The target is a DUF3870 domain-containing protein.

Target sequence: MAFCIEFKLLEMNDNKAIYVYGDCSENFEGIFELELEKLFTGEIPSDTSMTQIVKVIRPCLSDGAYQHKANRAFSKIYKHYKETGTYLIEGGYYA

Starting antibody Fv, with heavy (HC) and light (LC) chains each numbered sequentially: VH: EVQLVESGGGLIQPGGSLRLSCAASGLKYEPSAESWVRQAPGKGLEWVSVIAGRGRTNYADSVKGRFTISRDNSKNTLYLQMNSLRAEDTAVYYCARDHEDEASWGQGTLVTVSS VL: DIQMTQSPSSLSASVGDRVTITCQASQDVNFNLNWYQQKPGKAPKLLIYDDSNLATGVPSRFSGSGSGTDFTFTISSLQPEDIATYYCQQYLKIIETFGQGTRLEIK

This is the structural model for those sequences.
Amino acid sequence: MAFCIEFKLLEMNDNKAIYVYGDCSENFEGIFELELEKLFTGEIPSDTSMTQIVKVIRPCLSDGAYQHKANRAFSKIYKHYKETGTYLIEGGYYA
Amino acid sequence: EVQLVESGGGLIQPGGSLRLSCAASGLKYEPSAESWVRQAPGKGLEWVSVIAGRGRTNYADSVKGRFTISRDNSKNTLYLQMNSLRAEDTAVYYCARDHEDEASWGQGTLVTVSS
Amino acid sequence: DIQMTQSPSSLSASVGDRVTITCQASQDVNFNLNWYQQKPGKAPKLLIYDDSNLATGVPSRFSGSGSGTDFTFTISSLQPEDIATYYCQQYLKIIETFGQGTRLEIK
Repeated sequence: MAFCIEFKLLEMNDNKAIYVYGDCSENFEGIFELELEKLFTGEIPSDTSMTQIVKVIRPCLSDGAYQHKANRAFSKIYKHYKETGTYLIEGGYYA
Repeated sequence: EVQLVESGGGLIQPGGSLRLSCAASGLKYEPSAESWVRQAPGKGLEWVSVIAGRGRTNYADSVKGRFTISRDNSKNTLYLQMNSLRAEDTAVYYCARDHEDEASWGQGTLVTVSS
Repeated sequence: DIQMTQSPSSLSASVGDRVTITCQASQDVNFNLNWYQQKPGKAPKLLIYDDSNLATGVPSRFSGSGSGTDFTFTISSLQPEDIATYYCQQYLKIIETFGQGTRLEIK
């Protein structure tokens, strides 16, 4: 597997969810925040950047100054949210 | 496997109404986002409407105020109520169901709006 | 609404050729992009989800790549059964949109 990410819901307050994430064989050192209800309802403007949709508080080691892996985790979490209306508790992205 | 079967299409005059149904089989207590997508003859795919988690709905601007998506979970059936039909609504209407990493589509039902 | 523009609108290629179709979004859609195949008279079939992942049962000659606004769909070695129209679709926003389609024919 050339690409392996895991993530876990750390906490959820009101309209925000905080996730920890990282490479599958590493600790969950990355942290990002999501507000999926605002994205889902269209309240977030159409030109909103990915850095505002997926707010990385601390990148995982392999992301460095980027957020490619956080954005991959987001895609899976958002698909689940559209289906269920709930935040995915844990998961991975294996490519 | 989930199978989707659309029905209710036909020939209708402008200004008329139709209700499309999409019966699902092979489901077992799975949450999903369910959509209508249409395709005018010889044209591309156009998203029409979605009903998603917690019953939230949305519509393409071209159908807002005229079409209503709804779902009856007891019958595993998705509906599209189409009012004030116009010639440009002529299309094959597909229902689609998203669940996890899968997308299921029906074979479509033809709606023709003409005098 | 997010506009999705495919290139080319149509193409012809020989069996065994590498085929590339591009899709450009009017704004950043992250990795929230699917590729569909539609054969004449049939419903669309999902080939690629989340930019680059093969759907179940899809042959490995199909692939996708890209992110943000610029996405590429590739058939590494065109087969006769690949005659179809191909669509990209963004699903980042609740209002989803498809590209206009790319009609692929075999010569």

Nothing here is measured in a lab: every structure and every effect comes from a prediction model.

The first candidate is HC A52→W, in CDR-H2, where alanine rests against F40 on a target helix. The mutant should bind less avidly than the starting design, which remains the current lead. Tryptophan reaches target K82 as well as F40, but LC K93 loses touch with target L39, so the extra bulk may carry a cost elsewhere.

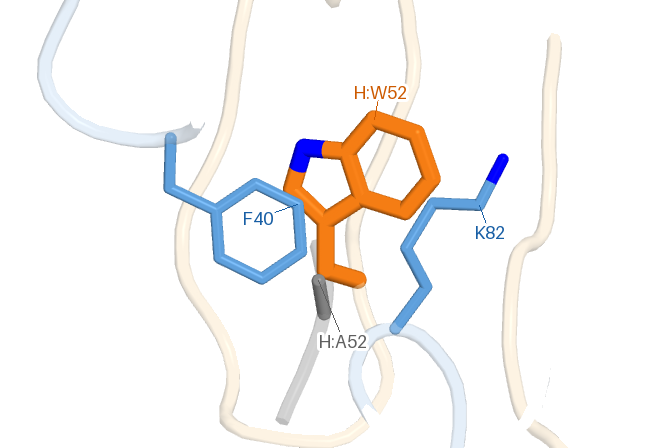
HC A52→W beside target F40 and K82, with the old side chain gray, the new one orange and target residues blue. The close-ups each come from a single predicted structure, whose polar contacts are dashed; only those that persist from model to model count as bonds in the text.

LC N32→A changes a CDR-L1 asparagine that hydrogen-bonds to target S75. In silico, this should lower affinity sharply. The model cannot place the antibody with confidence, which suggests that the amide's polarity or size helps seat the loop against this helix.

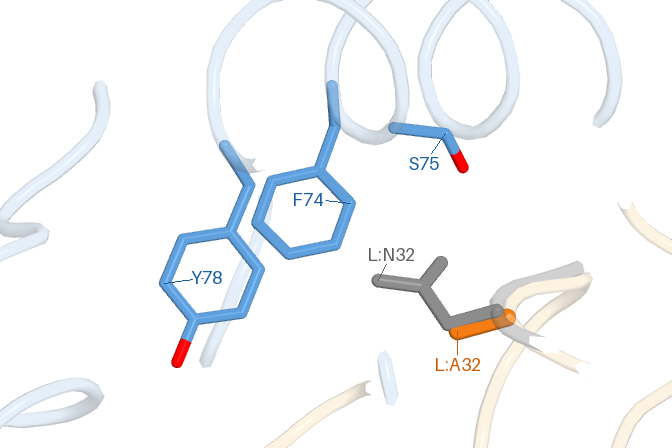
LC N32→A with target F74, S75 and Y78.

LC L92→E alters a CDR-L3 leucine that lies against target F74 and bonds through its backbone to target Y78. According to the structural model, it greatly decreases binding. No reliable pose emerges, probably because a carboxylate is costly to bury among aromatic rings.

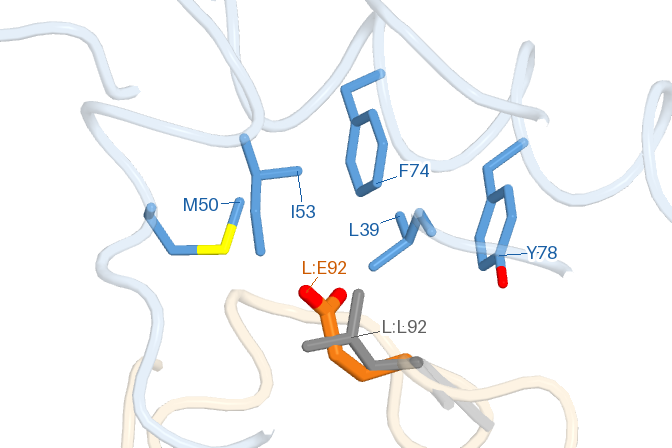
LC L92→E laid onto the earlier pose, near target L39, M50, F74 and Y78.

LC N53→S shortens a CDR-L2 residue that both touches and hydrogen-bonds to Y93 on a target strand. Applied to the current lead, it is predicted to be binding-neutral and is not kept. Serine only grazes Y93, so the asparagine's contacts appear dispensable.

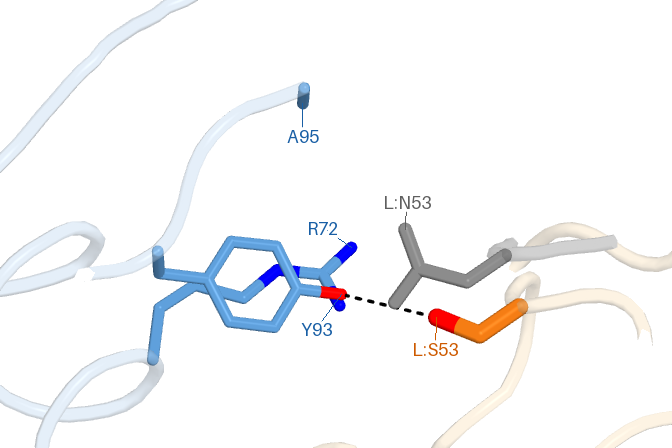
LC N53→S with target R72, Y93 and A95.

HC A52→W + LC Y91→D changes the alanine on target F40 together with a CDR-L3 tyrosine whose backbone bonds to target K82. The double mutant should bind more avidly, and it becomes the current lead. HC W52 touches F40 and K82, LC D91 keeps the backbone bond, and LC L92 now leans on target Y78. Since the tryptophan alone hurts, the aspartate makes the difference in this pairing, perhaps by bringing negative charge near K82.

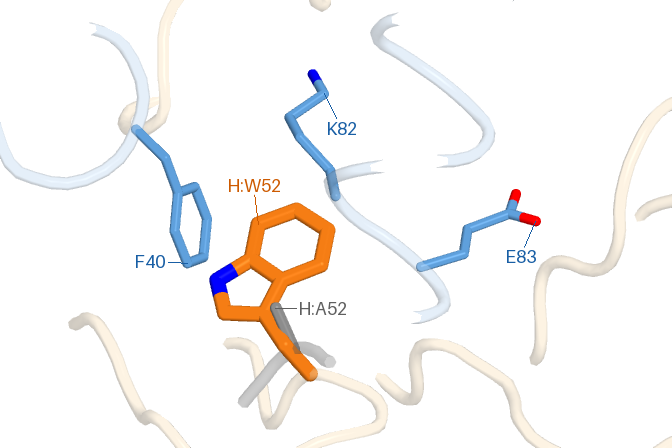
HC A52→W with target F40, K82 and E83.

LC S52→D replaces a CDR-L2 serine that hydrogen-bonds to target R72. In silico, affinity should fall steeply. The aspartate forms a salt bridge with R72 and a hydrogen bond to target Y93, but LC D50 loses its hold on Y93 and LC N32 no longer presses against target S75. A third consecutive aspartate may unsettle the loop through repulsion.

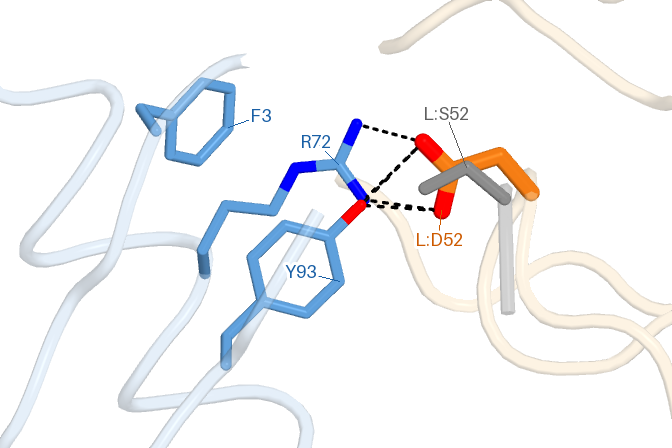
LC S52→D with target F3, R72 and Y93.

LC F31→Y + LC K93→F changes a CDR-L1 ring lying on target N71 and R72, and a CDR-L3 lysine that touches target S46 and bonds to its backbone. According to the structural model, the pair leaves binding essentially unaffected, so the lead stands. The tyrosine adds a hydrogen bond to target H68, while the phenylalanine touches S46 without bonding. Both changes could be neutral, or they could cancel.

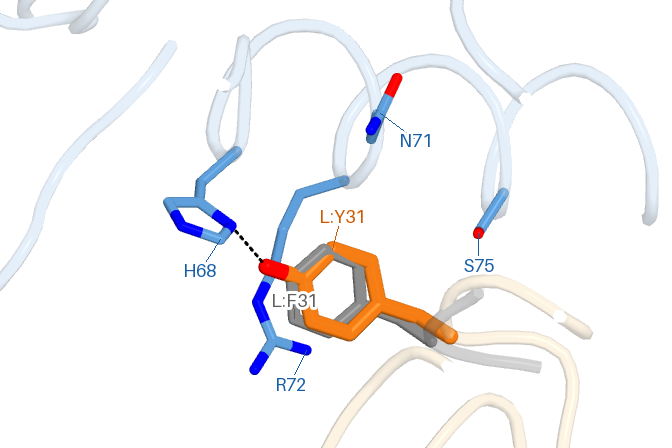
LC F31→Y with target H68, N71, R72 and S75.

LC K93→F now comes alone, replacing the same lysine at target S46. Applied to the current lead, it is predicted to strongly disfavor binding. The ring cannot donate a hydrogen bond to the target loop's backbone, a likely cause, and LC D50 also loses target Y93. This implies that LC Y31 compensates in the previous pair.

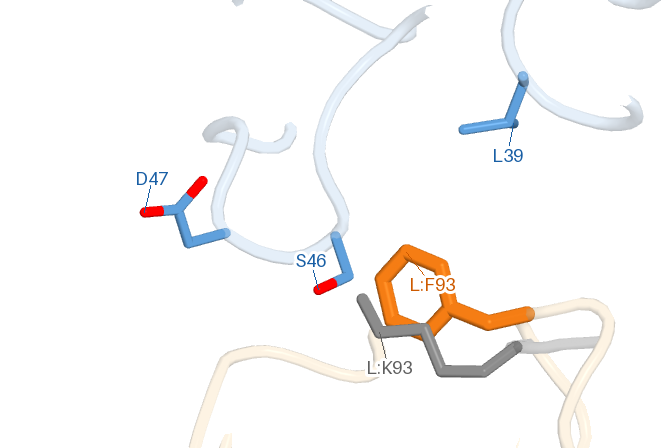
LC K93→F with target L39, S46 and D47.

LC D50→N removes the charge from a CDR-L2 residue that touches and hydrogen-bonds to target Y93. The mutant should bind more avidly and takes over as the current lead. Asparagine settles against target S75 and bonds to Y93 through its backbone, and LC S52 gains a bond to Y93 too. Less crowding of negative charge may help the loop enough to outweigh the hydrogen bonds that LC N30 and N32 lose with S75.

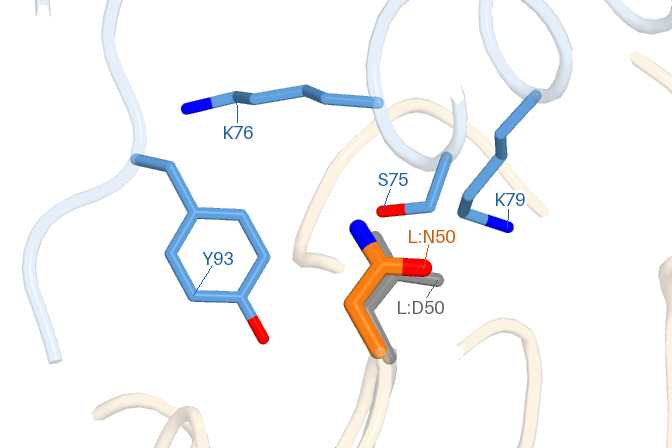
LC D50→N with target S75, K76, K79 and Y93.

LC D51→G removes the neighboring acid, which forms a salt bridge with target R72. In silico, this should lower affinity. Glycine makes no lasting contact, and LC N50 loses contacts with target S75 and Y93. This charge has a direct partner, so it probably earns its place, and glycine may also loosen the loop.

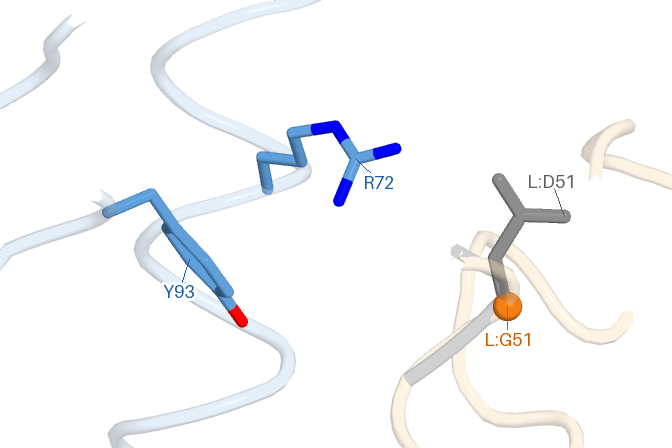
LC D51→G with target R72 and Y93.

LC D91→H swaps the aspartate whose backbone bonds to target K82. According to the structural model, binding decreases greatly. The backbone bond survives, but LC N50 and S52 lose their bonds to target Y93. Histidine, like the original tyrosine, is a ring without negative charge, which supports a preference for a small acid near this lysine.

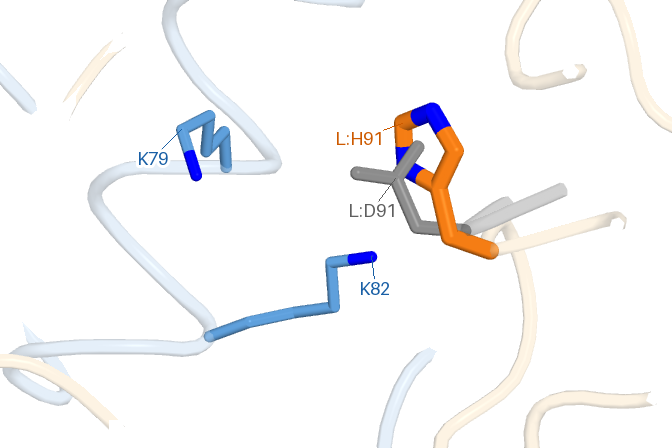
LC D91→H with target K79 and K82.

HC D98→E lengthens a CDR-H3 acid that only brushes target K79 and E83. Applied to the current lead, it should be binding-neutral and is set aside. Glutamate makes equally faint contact, so the extra reach seems to add nothing.

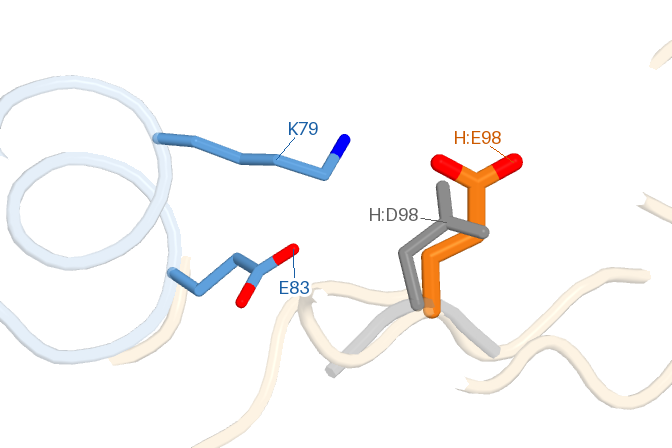
HC D98→E with target K79 and E83.

HC R54→P replaces a CDR-H2 arginine that pairs with target E37 and both touches target G85 and bonds to its backbone. The mutant should bind about as well as the current lead, which stays in place. Proline sits against target F40 and G85, and this nonpolar contact may offset the lost polar ones.

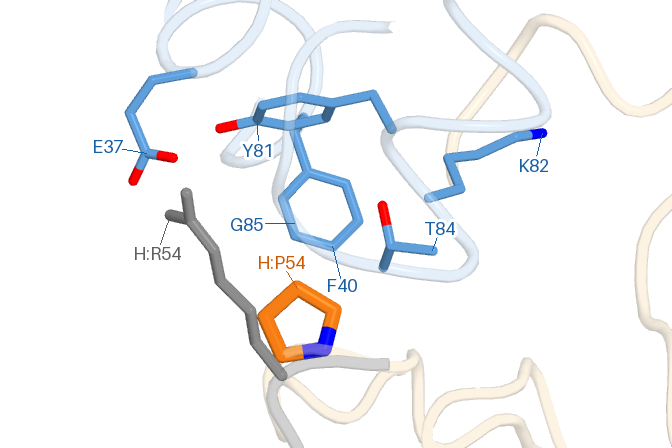
HC R54→P with target E37, F40, K82 and G85.

LC S52→Y enlarges the serine that now hydrogen-bonds to target R72 and Y93. In silico, this should lower affinity drastically. The model finds no trustworthy arrangement of the complex. Given the aspartate result, this position seems to need a small, uncharged side chain.

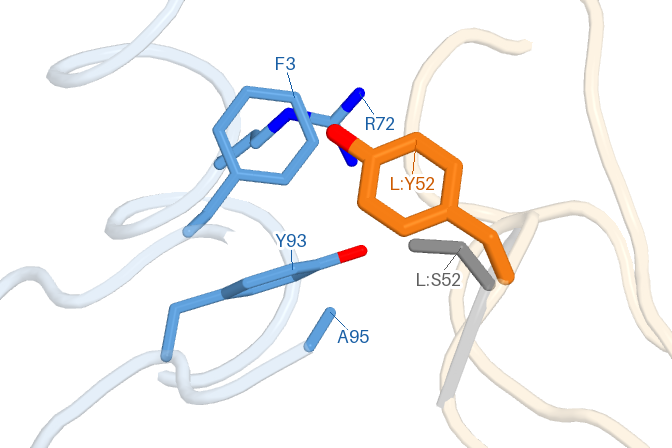
LC S52→Y laid onto the earlier pose, near target F3, R72, Y93 and A95.

LC F31→Y, on its own, adds a hydroxyl to the ring resting on target N71 and R72. According to the structural model, it increases binding, and the change joins the current lead. The ring keeps the same partners, without the bond to target H68 seen earlier, so the contacts do not explain the gain.

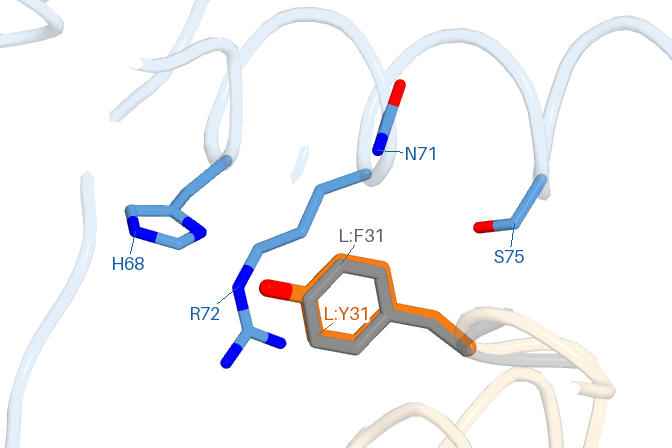
LC F31→Y with target H68, N71, R72 and S75.

LC Y31→W puts a larger ring in that same spot on target N71 and R72. Applied to the current lead, it is expected to disfavor binding heavily. Tryptophan also reaches target H68, but HC R54 loses its salt bridge to target E37 and LC N50 its bond to target Y93. The larger ring may nudge the rest of the interface out of position.

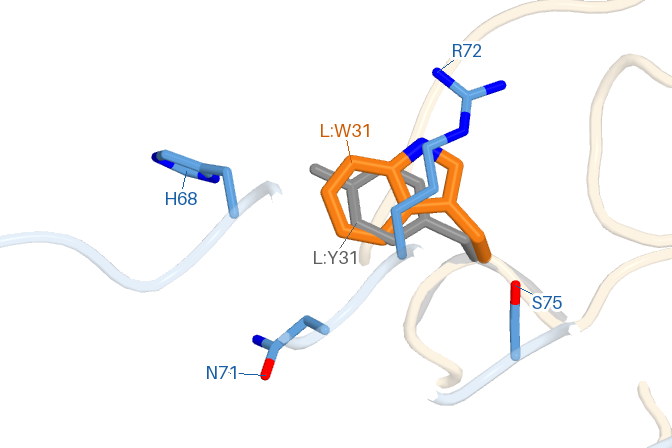
LC Y31→W with target H68, N71, R72 and S75.

HC W52→R exchanges the tryptophan lying against target F40 and K82. The mutant should bind more avidly and becomes the current lead. Arginine keeps both contacts despite placing positive charge close to K82, while HC A33 meets target E83 and HC R56 takes over the target E37 salt bridge from HC R54. A long, flexible side chain may cover this surface while letting its neighbors settle.

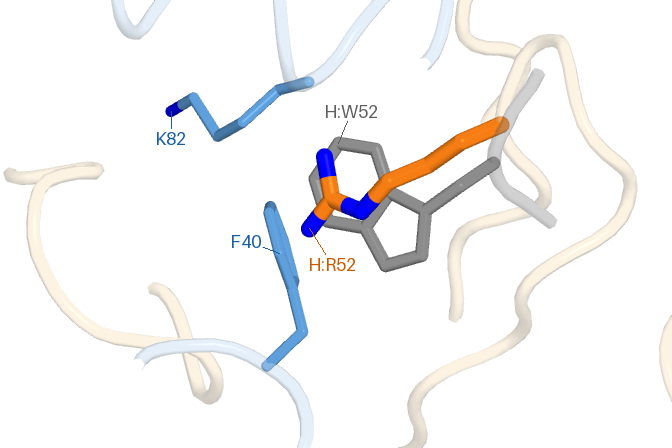
HC W52→R with target F40 and K82.

LC D28→Y changes a CDR-L1 aspartate in only glancing contact with target M50. In silico, it should lower affinity by a wide margin. Tyrosine engages target S46 and D47, but the antibody shifts, giving up hydrogen bonds to the target backbone at N71 and S75. The new loop contacts seem to come at the expense of the fit along the helix.

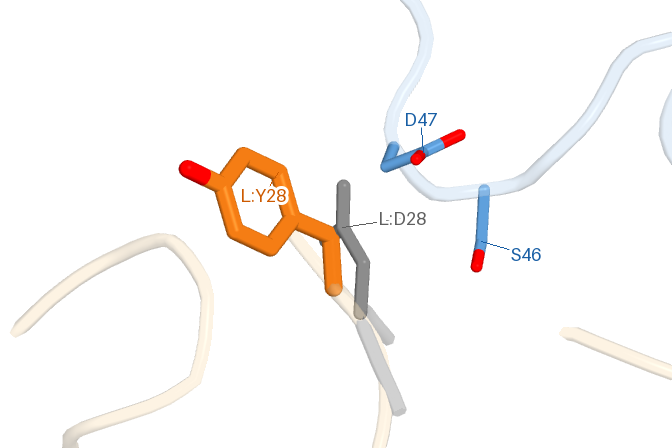
LC D28→Y near target S46 and D47, with the old binder laid onto the new pose.

The best design is the lead that emerges from HC W52→R. Relative to the start it carries HC A52→R + LC F31→Y + LC D50→N + LC Y91→D, and it is predicted to bind far better, with a confidently modelled interface.

Final sequence: VH: EVQLVESGGGLIQPGGSLRLSCAASGLKYEPSAESWVRQAPGKGLEWVSVIRGRGRTNYADSVKGRFTISRDNSKNTLYLQMNSLRAEDTAVYYCARDHEDEASWGQGTLVTVSS VL: DIQMTQSPSSLSASVGDRVTITCQASQDVNYNLNWYQQKPGKAPKLLIYNDSNLATGVPSRFSGSGSGTDFTFTISSLQPEDIATYYCQQDLKIIETFGQGTRLEIK

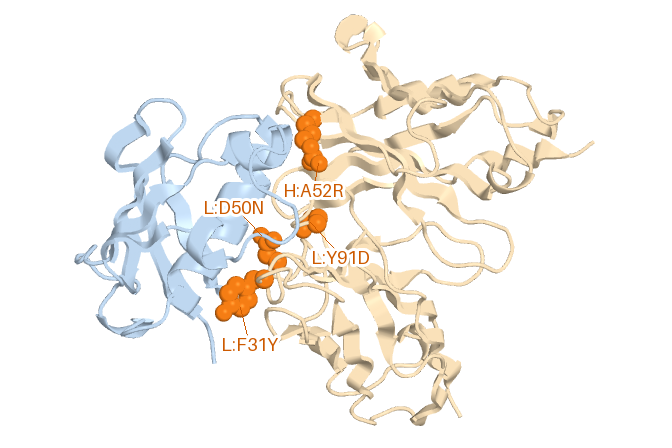
The whole final complex, with the target pale blue, the binder pale orange and side chains that differ from the start as orange spheres.

The predictions favor a light chain fitted closely to the target's helical stretch from N71 to K82 and to the strand residue Y93. In CDR-L1, that means tyrosine at LC 31 and asparagine at LC 32. In CDR-L2, it means a neutral amide at LC 50, an acid at LC 51 for target R72, and a small serine at LC 52. CDR-L3 does best with aspartate at LC 91, which forms a salt bridge with target K82 in the final model, hydrophobic leucine at LC 92 against target F74 and Y78, and lysine at LC 93 for the backbone of target S46.

On the heavy chain, the predictions favor arginine over tryptophan at HC 52, across target F40 and K82. HC 54, HC 98 and LC 53 each tolerate the one substitution tried. The changes to avoid are acids at LC 52 or 92, aromatic rings at LC 28, 52, 91 or 93, tryptophan at LC 31, and trimming LC 32 or 51. A new local contact is often a poor trade in these models when established contacts elsewhere give way.